# Shaping a nanobody against an ASCH domain protein

The target, an ASCH domain-containing protein from Micrococcaceae: MTLLPDTYFYPDAQGRRILRFNKRYHDAVMSGEKTTTIRWDEPVEAGQATFVFEDHPEFAHVEGEIISVGQTRLQDLDDEHARGLKAHYPLMPEDAVLSHVSFRVHAAR

The starting nanobody (VHH), the binder: QVQLQESGGGLVQAGGSLRLSCAASGQFVGLYPMGWFRQAPGKEREFVALINWTGRSTYYADSVQGRFTISRDNAETTVYLQMNSLKPEDTAVYYCAALWGPPDTDSEAYDYWGQGTQVTVSS

Computed backbone of the complex, before any changes:
């Protein structure tokens, strides 16, 4: 029995692993310029995924693959990168453990 | 887009309990952080509680910590607020809200709002 088969859960949602992006990253993700992302408080697992962009969920999603997921600590990032993440995640603690996610979009077929 | 509908408000004596529900509908609604805010007459809307869509992390205002519990059932796309040990100062209209982005306690970060449900706590 699937735990929650009709939800958008990560992981194992019937090939519906979902990775959310702000709409500003749509072009960079689609072009292959952006192939990594760092996440806090978001379970992510390797495998096939749907990438969903804010503000246009029915028009702005694409199929792809999460290639690998590693861990990193906020305190191990350089100051500029850490500052950007702290601004993005207003509730993130200083001792946060983050997921470093590698991914690719599938070419349209 | 996202539509939110609160229920479960009412009149309760101090020390009592209520459970509020927020039914959410819309595409990808299970991917939205969701929270509860409240507004008493003549006051600004204030944060009560929120739950992230992913890891189910929860956050509470200091005034309700230990008394209120937020939870989520993504199979039904419903968020709940269990309110225990209610006090007269909890009297307010309670609003459910959702945002597309990282969870936030600032009401201005939320894009979608319900119409609110009245909670009245009598002494």
């Amino acid at each position: 029995m699937t735990l929650l088969p009709d939800t958008y859960f990560y992981p194992d949602a019937q090939g519906r692993r979902i990775l959310r992006f702000n709409k500003r990253y749509h072009d960079a993700v689609m072009s292959g310029e952006k192939t990594t992302t760092i996440r806090w408080d978001e379970p992510v697992e390797a495998g096939q995924a749907t990438f969903v962009f804010e503000d246009h969920p029915e028009f702005a999603h694409v199929e792809g693959e999460i290639i690998s997921v590693g861990q990193t600590r906020l305190q191990d990032l350089d100051d500029e990168h850490a500052r950007g993440l702290k601004a993005h995640y207003p509730l993130m603690p200083e001792d946060a453990v983050l997921s470093h996610v590698s991914f690719r979009v599938h070419a349209a077929r | 887009q996202v539509q939110l509908q609160e229920s479960g408000g009412g009149l309760v004596q101090a020390g009592g309990s209520l459970r509020l529900s927020c039914a959410a509908s819309g595409q990808f609604v299970g991917l939205y952080p969701m929270g509860w805010f409240r507004q008493a007459p003549g006051k600004e809307r204030e944060f009560v509680a929120l739950i992230n869509w992913t890891g189910r992390s929860t956050y509470y205002a200091d005034s309700v910590q230990g008394r209120f519990t937020i939870s989520r059932d993504n199979a039904e796309t419903t968020v709940y607020l269990q309110m225990n040990s209610l006090k007269p100062e909890d009297t307010a209209v309670y609003y459910c809200a959702a945002l597309w982005g990282p969870p936030d306690t600032d009401s201005e970060a939320y894009d979608y709002w319900g119409q609110g449900t009245q909670v009245t706590v009598s002494s």

The site combines target strand residues I18, R20, F21, V52 and F53, helix residue H88, and loops that include W40–P43, E54–D55 and Y89–L91. Numbering is sequential along each chain and follows no antibody scheme. All structures and outcomes here are computed, and none is measured experimentally. Every substitution is in the binder, and each candidate is built from and compared with the running best.

## The CDR3 and CDR2 loops

What do G101V and P103K do in CDR3, where G101 grazes target R20 and E54, and P103 grazes target P90 and L91? The candidate ranks far worse, with no reliable docking. Replacing a flexible glycine and a rigid proline may reshape the loop, though neither can be blamed alone.

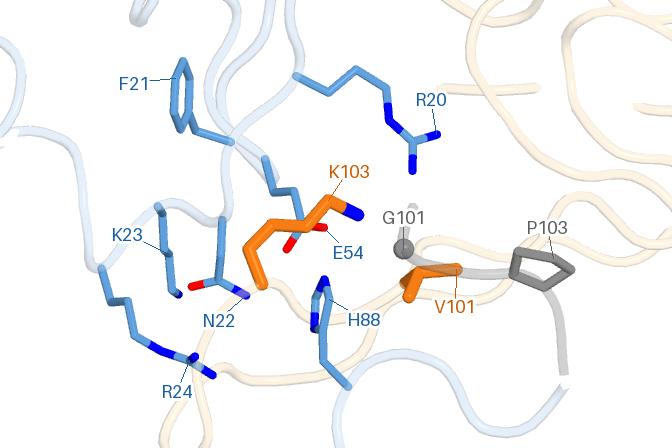
G101V and P103K overlaid on the earlier pose near target R20, E54 and H88, with old side chains gray, new ones orange and target residues blue. The close-ups each come from a single predicted structure, whose polar contacts are dashed; the text goes by what most predictions agree on, which may be fewer bonds.

In CDR2, R56 has no stable partner and S57 hydrogen-bonds to target D41. How do R56G and S57R fare? The ranking hardly moves. R57 forms a salt bridge with target D41, but the binder shifts and its T54 loses target P43, possibly offsetting the gain.

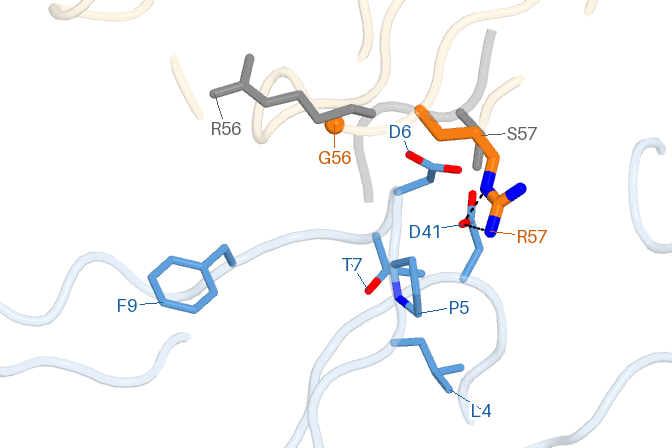
R56G and S57R, with target D41 and F9.

What follows from G101K, beside target R20 and E54, together with D104W, where the aspartate rests on target P90? This pair ranks far worse, and its placement is uncertain. Lysine could repel target R20 and tryptophan could crowd the contact, but both explanations are conjecture.

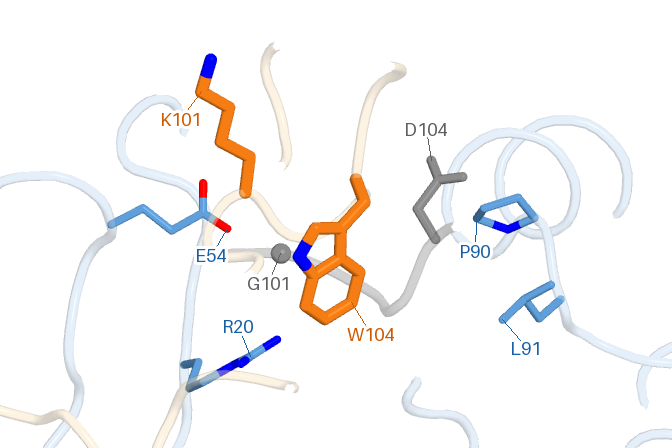
G101K and D104W overlaid on the earlier pose, with target R20, E54, P90 and L91.

## CDR1 and the loops beside it

Binder F28 in CDR1 lies against target V52 and P57, while D104 meets target P90. What happens with F28L and D104N? The candidate ranks better and becomes the running best. The binder repositions, bringing L28 against target Y10 and F59, and Q27 against target F59. N104 stays on target P90. The new hydrophobic packing may help, but the substitutions' effects are not separated.

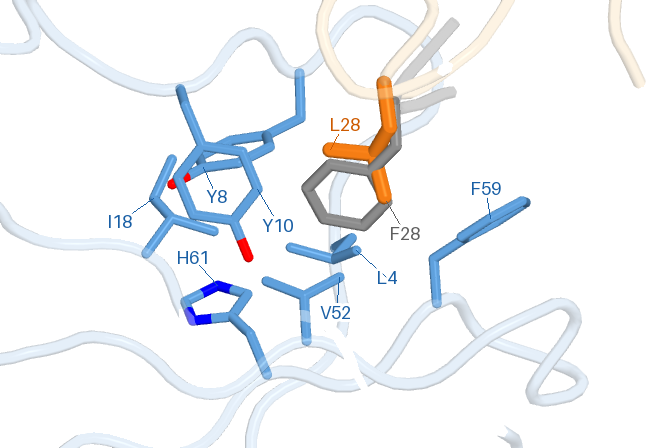
F28L, with target Y10, V52 and F59.

Now take L28Y and N104D, starting from leucine on target Y10 and F59 and asparagine on target P90: what changes? The rank is about the same, so L28 and N104 stay. In a shifted pose, Y28 contacts target V52 and F59 and hydrogen-bonds to target H61, while D104 keeps target P90. Both positions seem to allow alternatives.

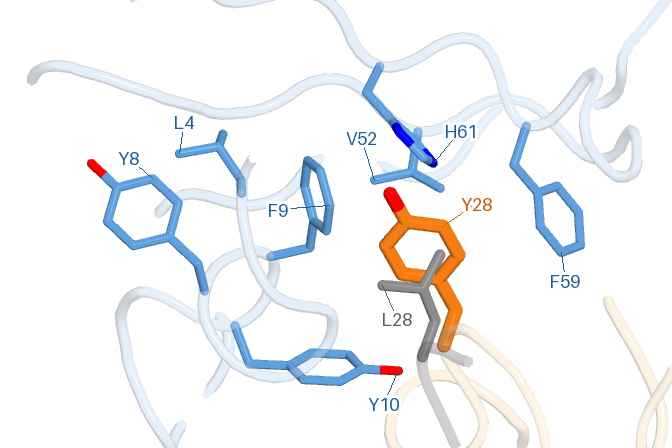
L28Y, with target V52, F59 and H61.

Binder W53 in CDR2 leans on target R20 and E42, and P102 in CDR3 on target H88 and Y89. Where do W53K and P102V lead? They rank far worse, leaving no dependable pose. Two ring contacts are removed at once, and a positive charge is introduced near target R20; any of these could contribute.

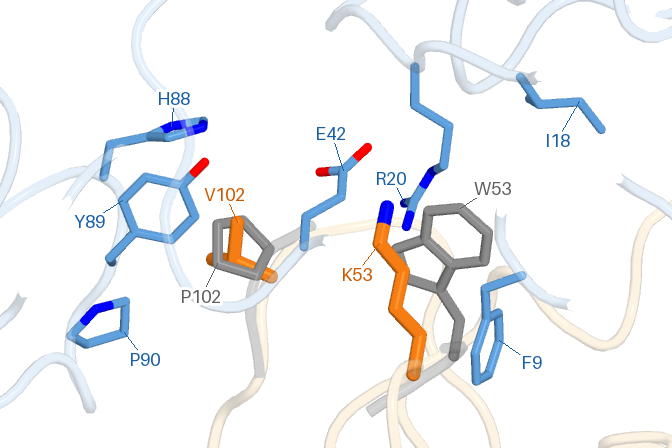
W53K and P102V, with target R20, E42, H88 and Y89.

What about Y32F and S57N, when CDR1's Y32 brushes target F59 and S57 hydrogen-bonds to target D41? The candidate ranks worse. F32 settles against target F59 and N57 retains the hydrogen bond, although binder L28 loses target Y10. The contacts offer no clear explanation.

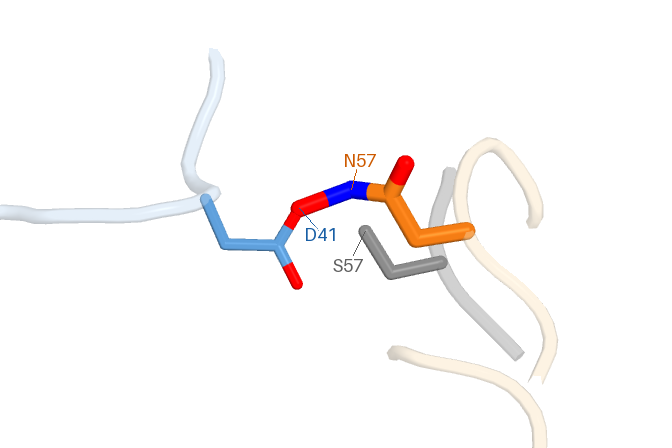
S57N, with target D41.

## Around target R20 and H88

Binder N52 hydrogen-bonds to target D41, including its backbone, and the backbone of G101 bonds to target R20. How do N52S and G101D compare? They rank better, and both are carried forward. The pose shifts: S52 has no lasting contact, D101 lightly meets target N22 and H88, and L28 exchanges target Y10 for V52. Aspartate may suit the positive surroundings of target R20, though no salt bridge appears and the credit cannot be divided.

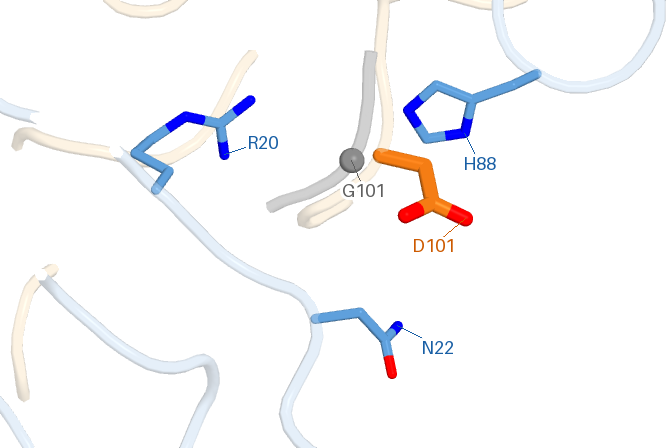
G101D, with target R20, N22 and H88.

What is the effect of W100G with N104G? CDR3's W100 lies across target R20, F21, V52, F53 and E54, hydrogen-bonding to the first two, and N104 sits on target P90. The result ranks far worse and cannot be placed with confidence. Losing the broad indole ring is the likeliest cause, though two glycines could also loosen the loop.

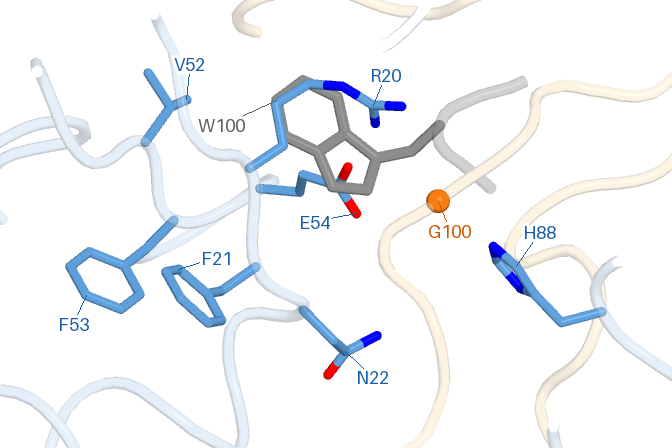
W100G, with target R20, F21, V52, F53 and E54.

At this point L28 touches target L4 and V52, and R56 touches target P43. Do L28S and R56S alter the ranking? It is essentially unchanged, and neither is kept. S28 hydrogen-bonds to target H61, while S56 finds no regular partner. Neither position appears to require a large side chain.

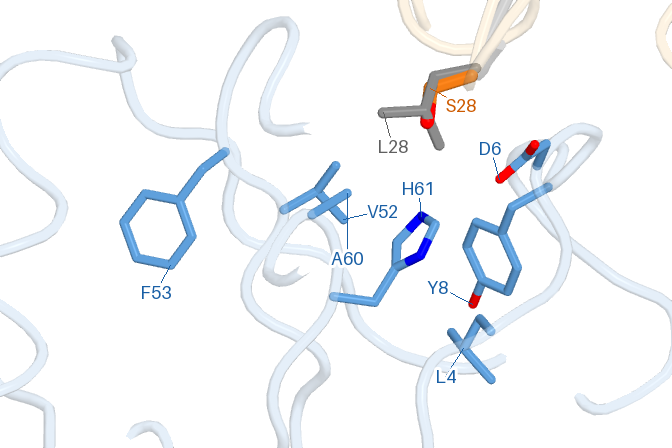
L28S, with target L4, V52 and H61.

How does the binder respond to L50F and P102L, given that CDR2's L50 skims target L91 and P102 rests on target H88 and Y89? It ranks far worse, with no trustworthy docking. Extra bulk at either position, or the loss of proline's backbone constraint, could be responsible.

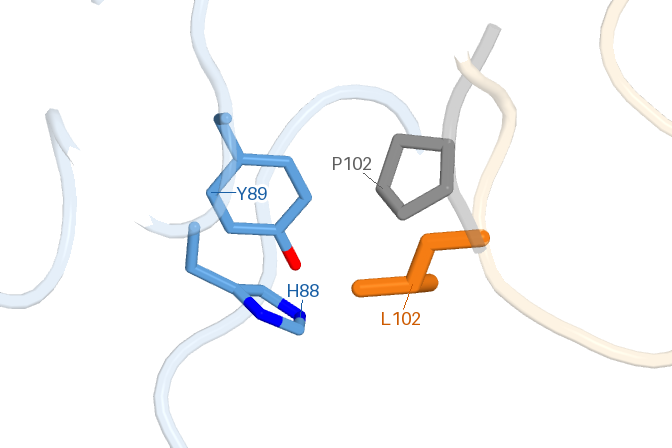
P102L, with target H88 and Y89.

And S57N with P102G, replacing the serine bonded to target D41 and the proline on target H88 and Y89? This candidate ranks far worse. Both new residues only graze those partners. S57N already featured in a milder decline, while every replacement of P102 has accompanied a large one, suggesting that proline's ring both fits this surface and shapes CDR3.

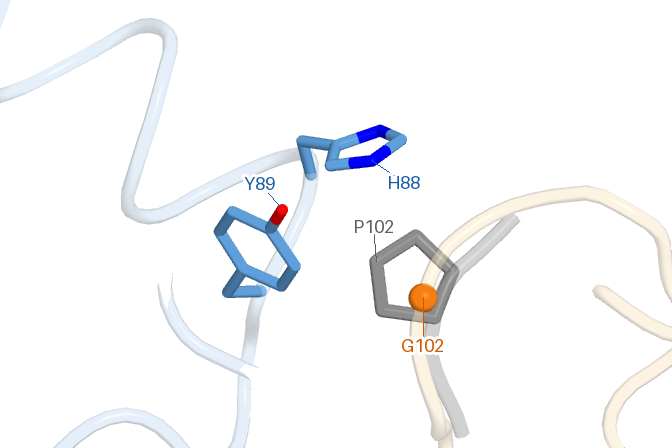
P102G, with target H88 and Y89.

## CDR2 and the target's W40–P43 loop

With S52 lacking a steady partner and R56 lying on target P43, what do S52T and R56V bring? The candidate ranks better and takes over as the running best. T52 just reaches target D41, and V56 keeps target P43. These β-branched residues may steady CDR2, but the contacts change too little to show why the pair helps.

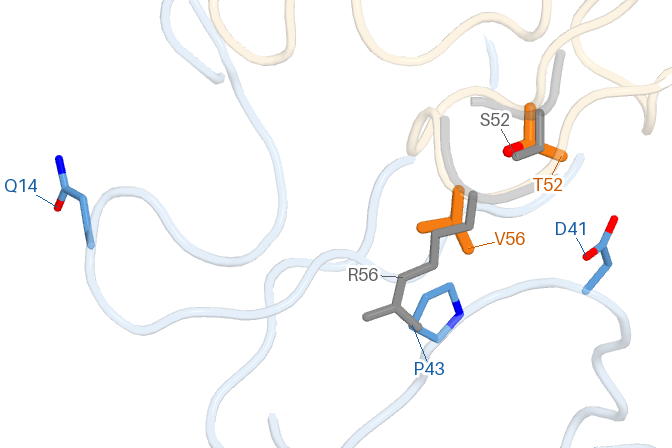
S52T and R56V, with target D41 and P43.

Binder T52 brushes target D41, and W53 now covers target I18 and R20. What comes of T52S and W53G? The ranking is far worse. S52 loses its contact and G53 only skims target Y8. As the binder moves, L31 loses its backbone bond to target R20, V56 leaves target P43, and Y59 loses a hydrogen bond to target D41. Since serine served at 52 in an earlier running best, the missing tryptophan is probably the main cause.

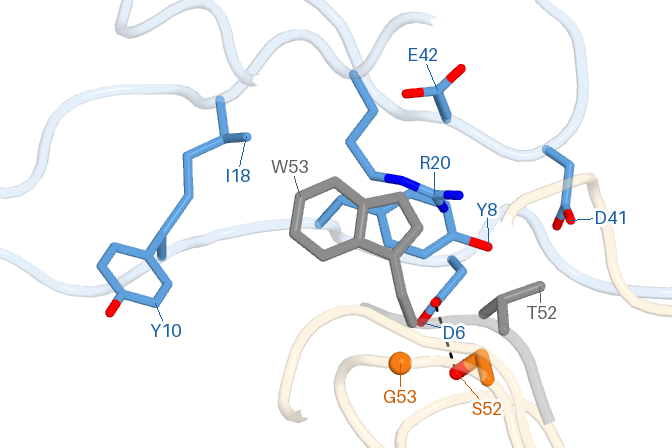
T52S and W53G, with target Y8, I18, R20 and D41.

How do P33T and V56R perform, where CDR1's P33 grazes target R20 and V56 meets target P43? They rank about level with the running best, which stands. T33 has no consistent contact, and R56 still meets target P43. Binder W53 gains target E42, but Y59 loses its bond to target D41 and D101 nears the like-charged target E54, so gains and losses may cancel.

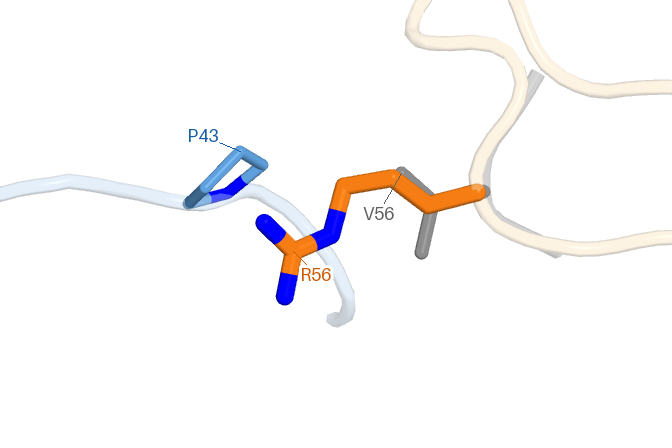
V56R, with target P43.

Binder Y59 hydrogen-bonds to target D41 and lies on target L91, while D101 contacts target H88. What do Y59W and D101G do? The candidate ranks far worse. W59 touches target W40 and L91 without the hydrogen bond, and G101 merely brushes target R20. W100 also loses its backbone bond to target R20, and V56 loses target P43. Removing the hydroxyl and the carboxylate may unsettle both loops, in unknown shares.

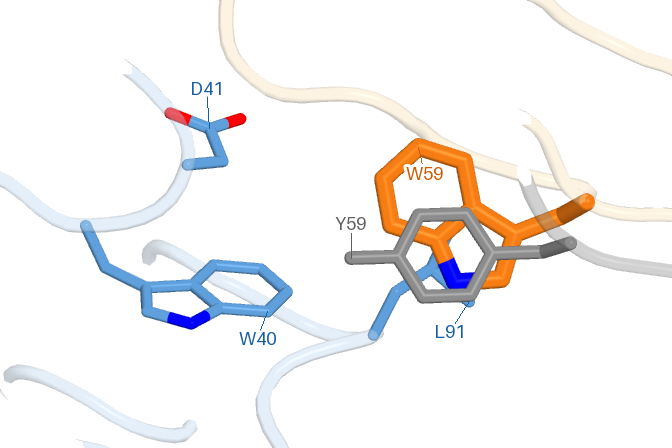
Y59W, with target W40, D41 and L91.

## What the target wants from a binder

The best design overall carries F28L, N52T, R56V, G101D and D104N: QVQLQESGGGLVQAGGSLRLSCAASGQLVGLYPMGWFRQAPGKEREFVALITWTGVSTYYADSVQGRFTISRDNAETTVYLQMNSLKPEDTAVYYCAALWDPPNTDSEAYDYWGQGTQVTVSS

It ranks far better than the start, and its predicted interface is moderately confident.

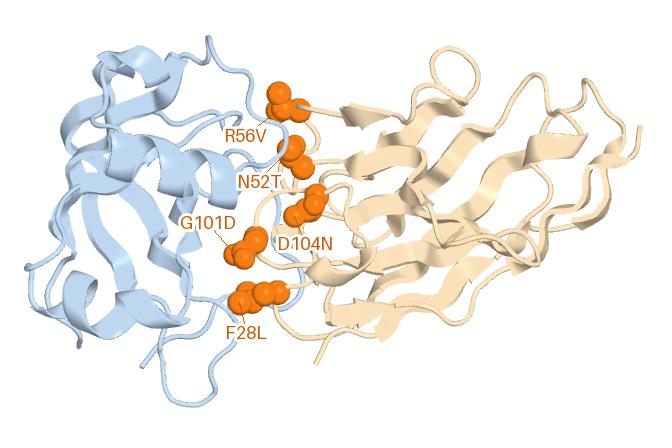
The final complex, with the target pale blue, the binder pale orange and side chains that differ from the start as orange spheres.

The predictions favor three ring-bearing binder residues as anchors: W100 across target R20, F53 and E54, W53 on target I18 and R20, and P102 against target H88 and Y89. The backbones of binder L31 and W100 hydrogen-bond to target R20, while the hydroxyl-bearing S57 and Y59 bond to target D41. The preferred design also has a small aspartate at 101 beside target H88, and threonine at 52.

Binder positions 28, 56 and 104 look more permissive, with leucine on target V52, valine on target P43 and asparagine on target P90 in the best design. The predictions argue against replacing either tryptophan or P102, and against valine or lysine at 101, asparagine at 57, and larger aromatics at 50 or 59. Because substitutions came in pairs, each of these preferences remains an inference.